Editing a nanobody against the hydrolase TatD

A tyrosine on a helix of the Bacteroidales hydrolase TatD stands at the heart of this binding site, offering both a ring to lean on and a hydroxyl for hydrogen bonds. Around it lie hydrophobic side chains and scattered charges. The binder is a 119-residue nanobody, numbered sequentially along its chain. All structures and effects on binding here are a model's plausible estimates, not measurements.

Target sequence: MTQYLRTGPQTMFFFNSTKDVNAHCHDRSAKLVTLDLSEYNDCKLEREDQQFMVGLHPWNTVDDEMYDTFDILSTAITDPRVVGIGEVGIDPLHGASVERQEQLLRYQLRVANEARLPVMFHIVRRYDILIKLFKELKPVASWAVHGFRSSPEVASQLADLGIYMSIGLKFNPETLKAIPRNLILLETDELPDSAIRDVITAVAQVRGRSRRVVSRVARENLRRFLNSGQKSL

Starting nanobody: QVKLQESGGGLVQPGESLTLSCAVSVRITNSSGLGWYRQAPGKQREMVASIILFDYIKYLDSVKGRFTVSRDNTKNTVKLQMNSLKPEDTAIYYCNARILLRGSDSEYWGQGTQVTVSS

Structure prediction before any mutation:
Amino acid sequence: MTQYLRTGPQTMFFFNSTKDVNAHCHDRSAKLVTLDLSEYNDCKLEREDQQFMVGLHPWNTVDDEMYDTFDILSTAITDPRVVGIGEVGIDPLHGASVERQEQLLRYQLRVANEARLPVMFHIVRRYDILIKLFKELKPVASWAVHGFRSSPEVASQLADLGIYMSIGLKFNPETLKAIPRNLILLETDELPDSAIRDVITAVAQVRGRSRRVVSRVARENLRRFLNSGQKSL
Amino acid sequence: QVKLQESGGGLVQPGESLTLSCAVSVRITNSSGLGWYRQAPGKQREMVASIILFDYIKYLDSVKGRFTVSRDNTKNTVKLQMNSLKPEDTAIYYCNARILLRGSDSEYWGQGTQVTVSS
């Protein structure tokens, strides 16, 4: 009798829950979904409580004319289901030139500051640009880098600025150990939302913590990240 | 709820100018979408000029270089300066605003103001 109640399977399942952990994914069945701006107008809700991150991905920057694309953004930021700007950033391997990507990124970062929305970044090789922009623009809400796999030295620089680092299944274990616990987000990216369980397990192994602790910390971090632009009462 | 009130229409000769003004009953911000549309008799409503976000502006091709849209967030107004008016510009001009209010519709229209350019 008391044995079962003390361990409580209800309590164990609650602490092992993956609810509200996944910070970045493209699975349309997830609670929080990342959409490119080209996808926003055609996206149908699969859940009543669904929320979105929207932005112009650096890969989709090859067109010269951006009025229609940014007209979508202007509509999206008035939608209360849009909780952040992302996926945006810099990728020297795809899309327009880095100079052009930075121009389009800067515009979206101004929008995010005006709307007081957090930002989720795609950054490849050019963390120097991210750091420069953070210092120049002094964002009012939190920034995060999706799919973080860089060095412990880069992680330290981002952590000093209070920038979150989102961890998927591909990560540098020494870097993950170096990230402050309050700046870790978890993600599935291109994998199904349900793969978040595998991410939790991998992170728990590397950091030497239970899956329950990893899940709870990630959930708390995500909530803080998403609410970072809200003014205090 | 949100009200848009146009003013400044009237009858003018070809080549003359008019300034349309639209008063918006709630605070507008740089993230508000503001614009002007027009509808001539028997034709569909068409976008004339739009400001989105901070400074992305689009004009109908036939008015480029003649019309200028602007806004004043401190006065809650959007204006359309119409220069070198032509008979083809004769229409009812409508103010449009896209404004997020908690729990309400995001797009609003004014009642329209008539612009007539004599032939």

Initially, the nanobody's CDR2 loop covers target Tyr67, Phe70 and Tyr107, while CDR1 reaches target Glu114 and CDR3 meets the stretch from Asp71 to Thr78. Each mutant is built on and compared with the template, the best design so far.

Mutant 1. With S31F/R98N, predicted affinity falls sharply. In the template, Ser31 of CDR1 rests against target Glu114, while Arg98 of CDR3 forms a salt bridge with target Asp71 and hydrogen bonds to Ser74 and Thr75. Asparagine lacks that charge and reach, and phenylalanine may crowd the glutamate. The mutant cannot be placed reliably, and either edit could be responsible.

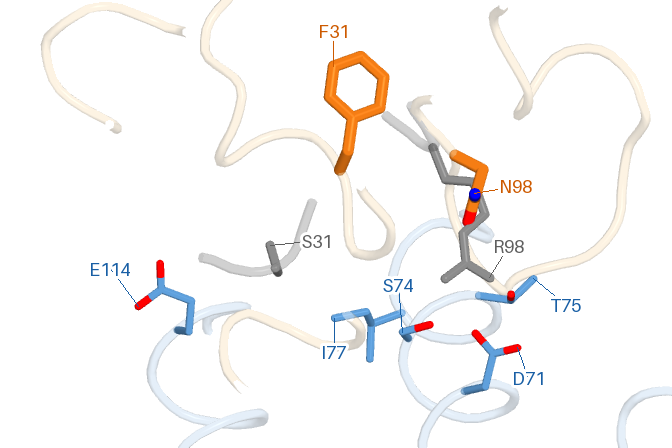
S31F/R98N laid onto the template's pose, with old side chains gray, new ones orange, and target residues, including Asp71, Ser74 and Glu114, blue. Here and below, any dashes link polar atoms that lie close in one sampled model; the text counts only contacts that most of the models share.

Mutant 2. L53Y, in CDR2, is computed to be highly unfavorable. Leu53 nestles among target Phe70, Ser74, Tyr107 and Val111. No dependable binding arrangement emerges with tyrosine, suggesting that this mostly hydrophobic spot is particular about shape.

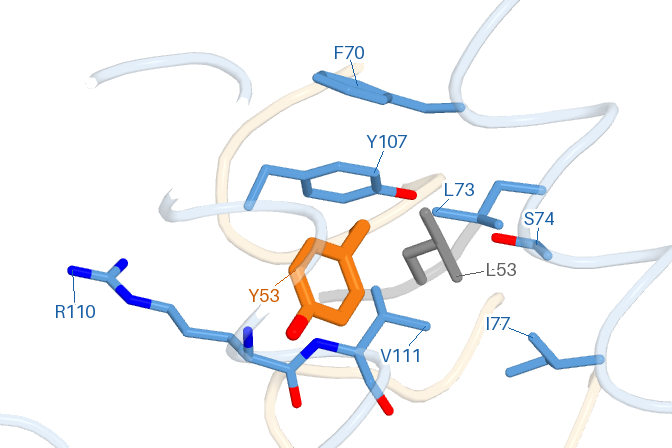
L53Y with target Phe70, Ser74, Tyr107 and Val111.

Mutant 3. Predicted affinity decreases steeply with I52P. Ile52 of CDR2 lies against target Tyr67, Phe70 and Asp71. Proline has less reach and constrains the backbone, either of which might explain why the model no longer settles on a complex.

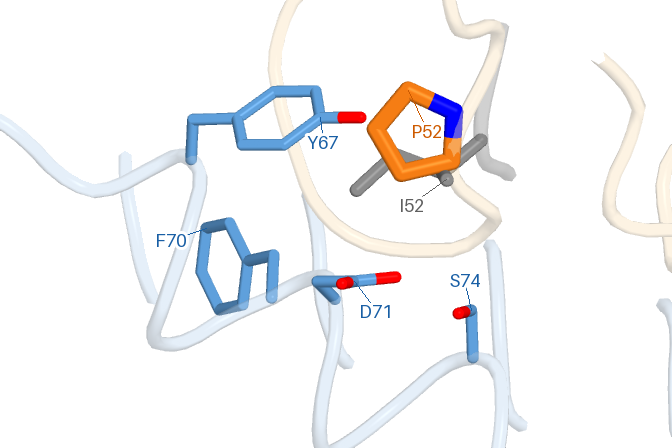
I52P overlaid on the template's pose near target Tyr67, Phe70 and Asp71.

Mutant 4. T29G/L53K/L100I, with one edit in each CDR, is predicted to be very harmful. Thr29 only grazes target Glu114, and Leu100 leans on target Thr78. The charge introduced into Leu53's hydrophobic surroundings is a reasonable suspect, but with three edits and no trustworthy structure, the cause stays open.

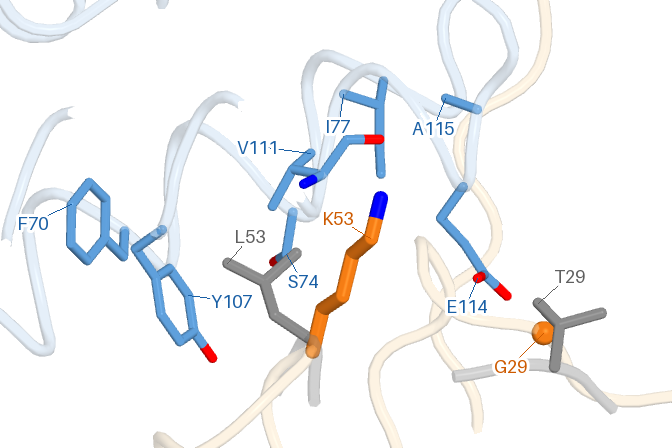
L53K and T29G on the template's pose, with target Phe70, Tyr107, Val111 and Glu114.

Mutant 5. The CDR2 combination I52K/L53Y/I57T brings a large fall in predicted affinity. Ile52 and Leu53 both contact target Phe70 in the template, whereas Ile57 just brushes target Tyr67. The mutant's placement is uncertain, and since L53Y does comparable damage alone, little can be learned about its companions.

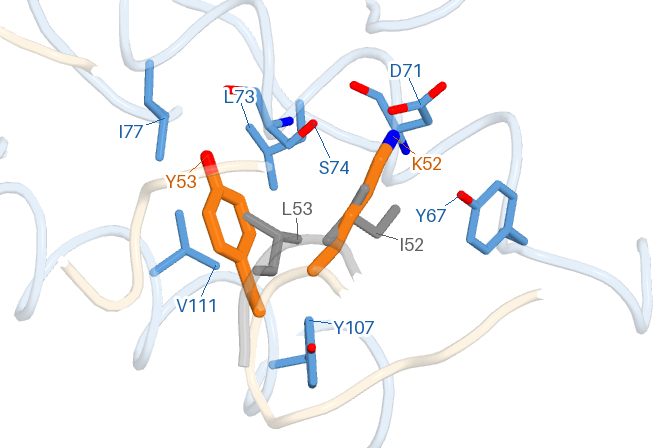
L53Y and I52K superimposed on the template's pose beside target Tyr67, Asp71 and Tyr107.

Mutant 6. For I52V/F54Y/S106Q, predicted affinity again decreases greatly. Phe54 of CDR2 lies on target Tyr107, Arg110 and Val111, with a backbone hydrogen bond to the tyrosine; Ser106 of CDR3 hardly reaches target Thr78. Shortening Ile52 or adding a hydroxyl to Phe54 could disturb close packing, though no credible complex is available to check.

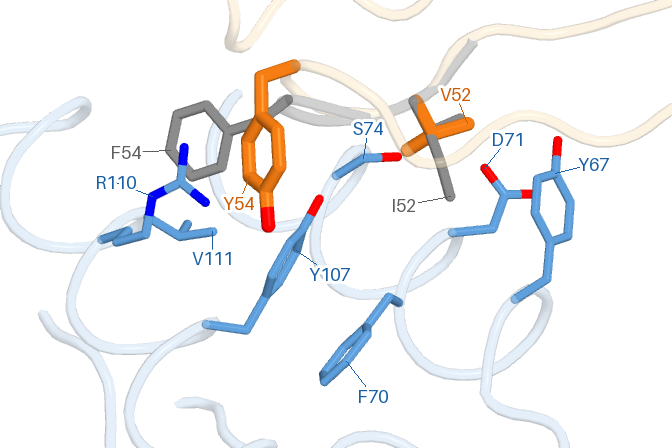
I52V and F54Y on the template's pose, with target Tyr67, Phe70, Tyr107 and Arg110.

Mutant 7. F54Q/R98V/L100F is computed to be strongly unfavorable. It removes both Phe54's ring from target Tyr107 and Arg98's charge from target Asp71, while enlarging the residue beside target Thr78. The model finds no convincing fit, and the three effects cannot be separated.

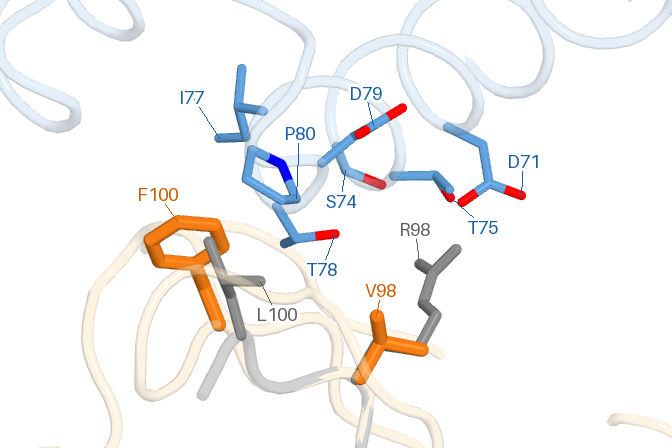
L100F and R98V overlaid on the template's pose near target Asp71, Thr75 and Thr78.

Mutant 8. L53V makes predicted affinity fall heavily. Valine is hydrophobic but shorter and branched nearer the backbone, so it may not span target Phe70 and Val111 as leucine does. With both a larger and a smaller residue leaving the complex uncertain, leucine's particular shape seems to matter.

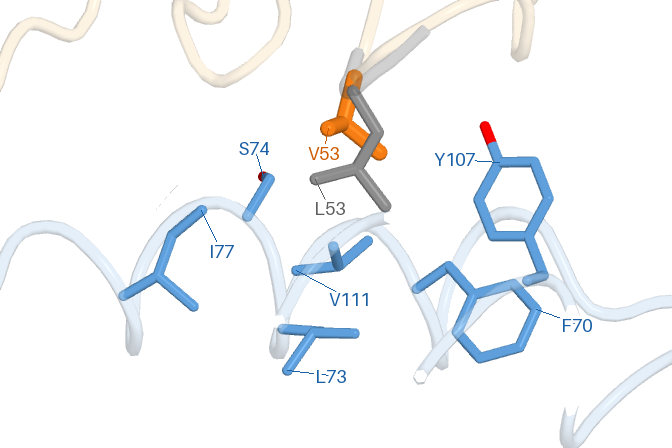
L53V on the template's pose among target Phe70, Tyr107 and Val111.

Mutant 9. D55I is predicted to be severely harmful. Asp55 of CDR2 hydrogen-bonds to target Tyr107, which an isoleucine side chain cannot do. No reliable arrangement results, perhaps because this position needs a polar group.

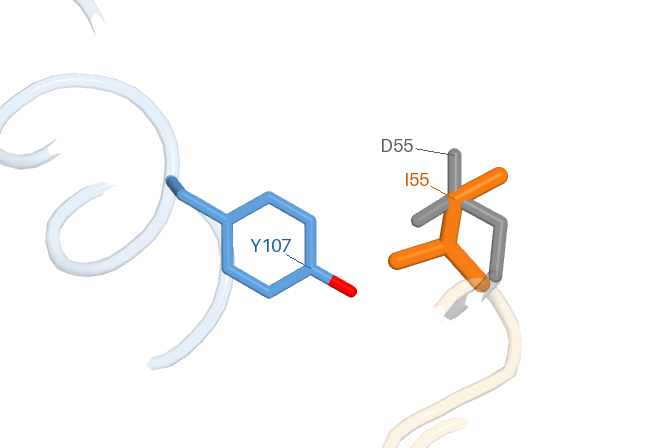
D55I laid onto the template's pose beside target Tyr107.

Mutant 10. With Y56F, predicted affinity rises sharply. This CDR2 ring touches target Met66, Tyr67, Phe70 and Tyr107 both before and after, so its list of partners does not explain the gain; the hydroxyl may simply be unwelcome in such hydrophobic company. The nanobody also shifts. Its Asn30 and the backbone of Ser31 gain hydrogen bonds to target Glu114, and Ser50 packs against target Tyr67. Meanwhile, Phe54 stops packing against target Tyr107, and Arg98 loses its bond to target Thr75. This mutant becomes the template.

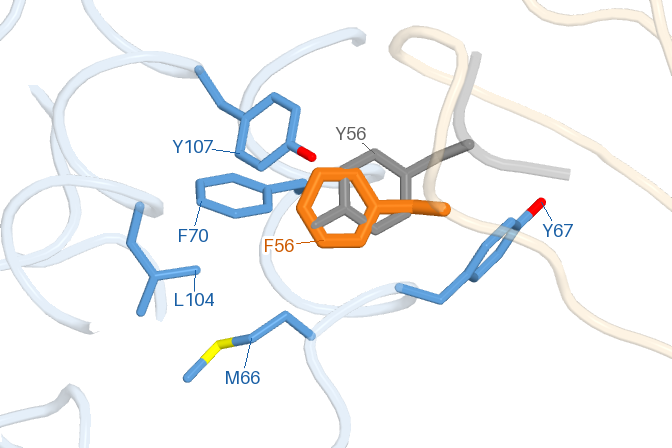
Y56F surrounded by target Met66, Tyr67, Phe70, Leu104 and Tyr107.

Mutant 11. L100F, in CDR3, is computed to be very unfavorable. Phenylalanine keeps leucine's contacts with target Ser74 and Thr78 but adds none, and nearby Arg102 of the nanobody draws away from target Ala115 and Leu117. In this template, the larger ring may unsettle the loop without compensation.

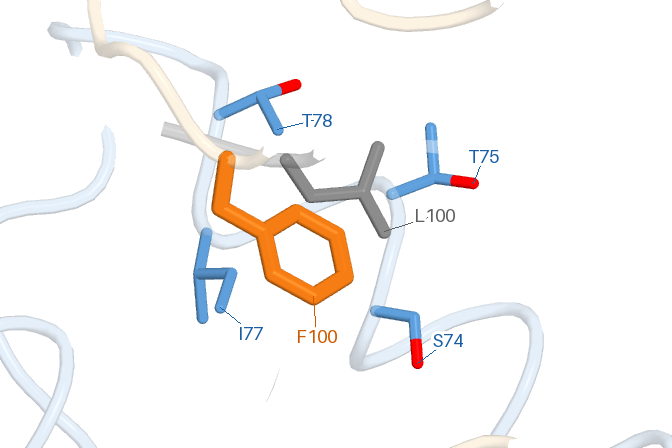
L100F beside target Ser74, Thr75, Ile77 and Thr78.

Mutant 12. Predicted affinity increases with T29L/G33I/D55E. In CDR1, Leu29 rests on target Glu114, which threonine only skimmed, and Ile33 reaches target Ser74, where glycine had no lasting contact. Glu55 still lies against target Tyr107 but exchanges its hydrogen bond there for a salt bridge with target Arg100, plausibly through its extra length. The backbone of nanobody Ser31 also bonds to target Ser74, and Phe56 gains target Leu104, while Leu53 loses target Val111. No single edit can claim the credit, and all three enter the template.

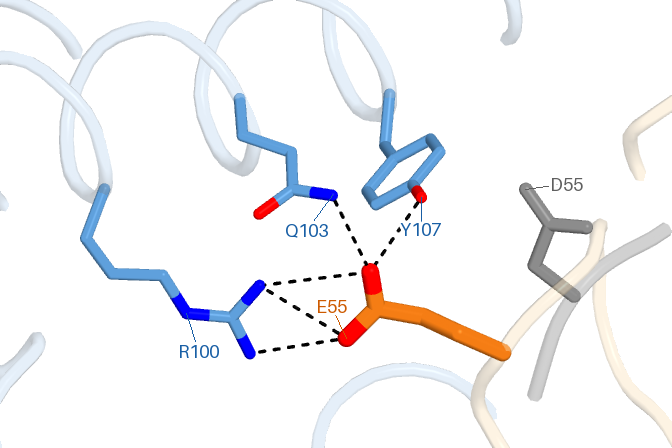
D55E with target Arg100, Gln103 and Tyr107.

Mutant 13. L53R is predicted to be highly harmful. Leu53 now sits against target Phe70 and Tyr107, and a long, charged side chain probably fits those rings poorly here. As with the other replacements at this position, the complex cannot be modelled with confidence.

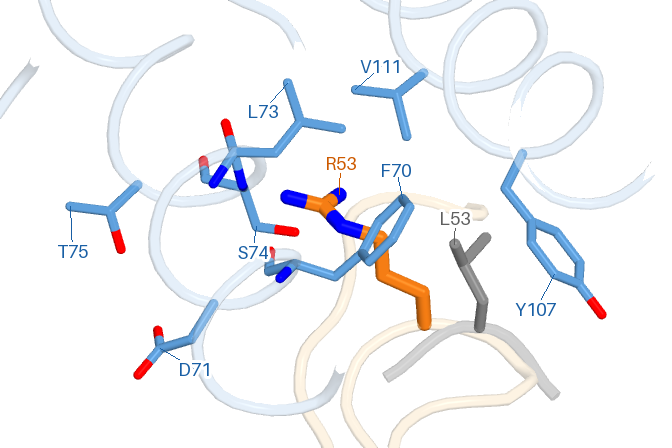
L53R overlaid on the template's pose near target Phe70, Ser74 and Tyr107.

Mutant 14. The CDR3 pair R102Y/G103L causes a large decrease in predicted affinity. Arg102 hydrogen-bonds to the backbone of target Ile77, Asp79 and Val82 and packs against Ile77, Ala115 and Leu117. Gly103 makes a backbone-to-backbone bond with target Thr78. Tyrosine cannot supply arginine's several donors, and leucine may restrict the loop; either could account for the lack of a dependable fit.

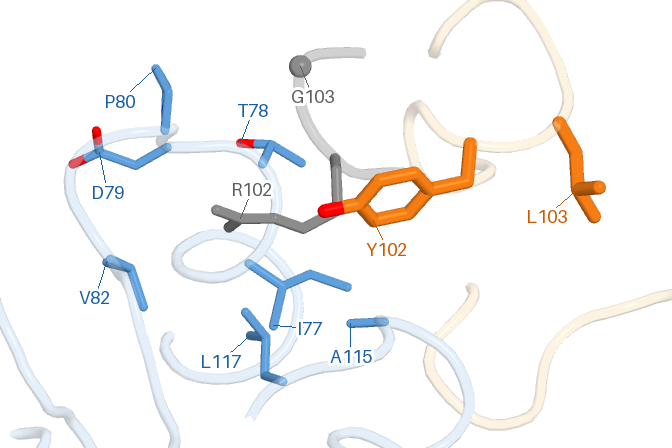
R102Y/G103L on the template's pose, with target Ile77, Thr78, Asp79 and Val82.

Mutant 15. With S31K/R102K, predicted affinity falls a long way. Ser31 bonds to target Glu114 through its side chain and backbone, and to target Ser74 through its backbone, a network that lysine might crowd. At position 102, lysine keeps the charge but lacks arginine's broad hydrogen-bonding head. The structure is uncertain, and neither edit is tested alone.

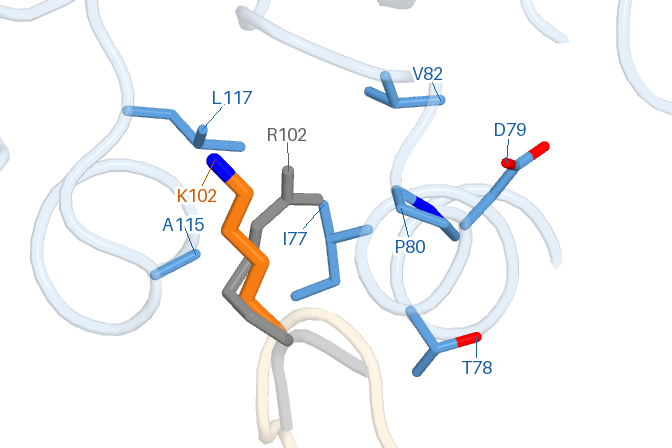
R102K near target Ile77, Asp79, Val82 and Leu117.

Mutant 16. N30S/L100F is predicted to be helpful. Ser30 of CDR1 keeps asparagine's bonds to target Glu114, replaces packing against target Arg110 with a hydrogen bond, and adds a backbone bond to target Tyr107. Phe100 extends leucine's contacts with target Ser74 and Thr78 to include Thr75 and Ile77. Nanobody Ser31 gives up its bonds to Glu114 and settles against target Ser74 and Val111, while Ile33 moves from target Ser74 to Asp71. Since L100F alone is unfavorable in an earlier template, its effect may depend on the surrounding edits, or Ser30 may carry the gain. Both edits are kept.

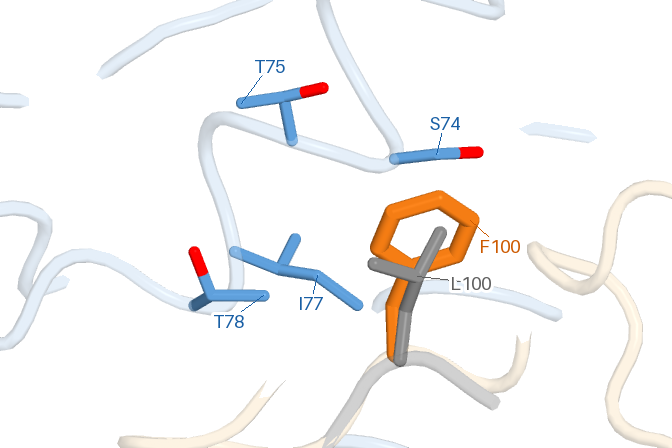
L100F with target Ser74, Thr75, Ile77 and Thr78.

The best design overall carries T29L/N30S/G33I/D55E/Y56F/L100F. Its interface is confidently modelled, and its predicted affinity is far above that of the starting nanobody.

Final nanobody: QVKLQESGGGLVQPGESLTLSCAVSVRILSSSILGWYRQAPGKQREMVASIILFEFIKYLDSVKGRFTVSRDNTKNTVKLQMNSLKPEDTAIYYCNARIFLRGSDSEYWGQGTQVTVSS

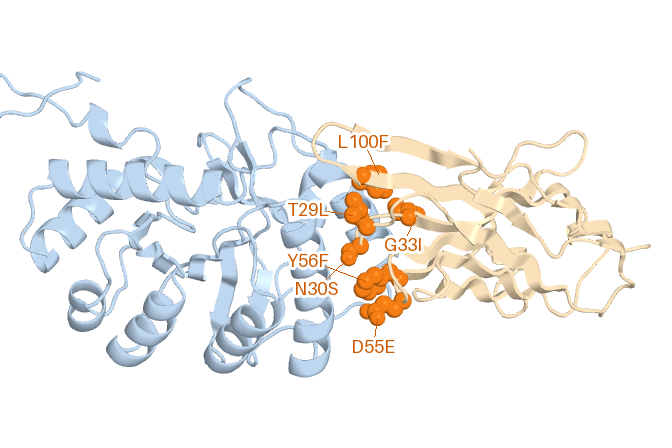
The whole final complex, with the target pale blue, the nanobody pale orange and side chains that differ from the start as orange spheres.

For this target, the predictions favor a closely fitted hydrophobic CDR2: Ile52 on target Tyr67 and Phe70, Leu53 against target Tyr107, and phenylalanine rather than tyrosine at 56, among target Met66, Phe70, Leu104 and Tyr107. Polar residues border this core. Glu55 ends up hydrogen-bonded to target Gln103, Ser50 bonds to target Tyr67, and Lys58 pairs with target Asp68.

In CDR1, the favored combination places small serines at 30 and 31, with Ser30 bonding to target Tyr107, Arg110 and Glu114, flanked by hydrophobic Leu29 and Ile33. In CDR3, it retains Arg102 and Gly103 for their bonds to the target backbone, while Phe100 appears to suit only some backgrounds. The predictions argue most clearly against replacing Leu53, putting proline at 52 or isoleucine at 55. Large residues at 31 and replacements for Arg102 also warrant caution, although that evidence comes only from combined edits.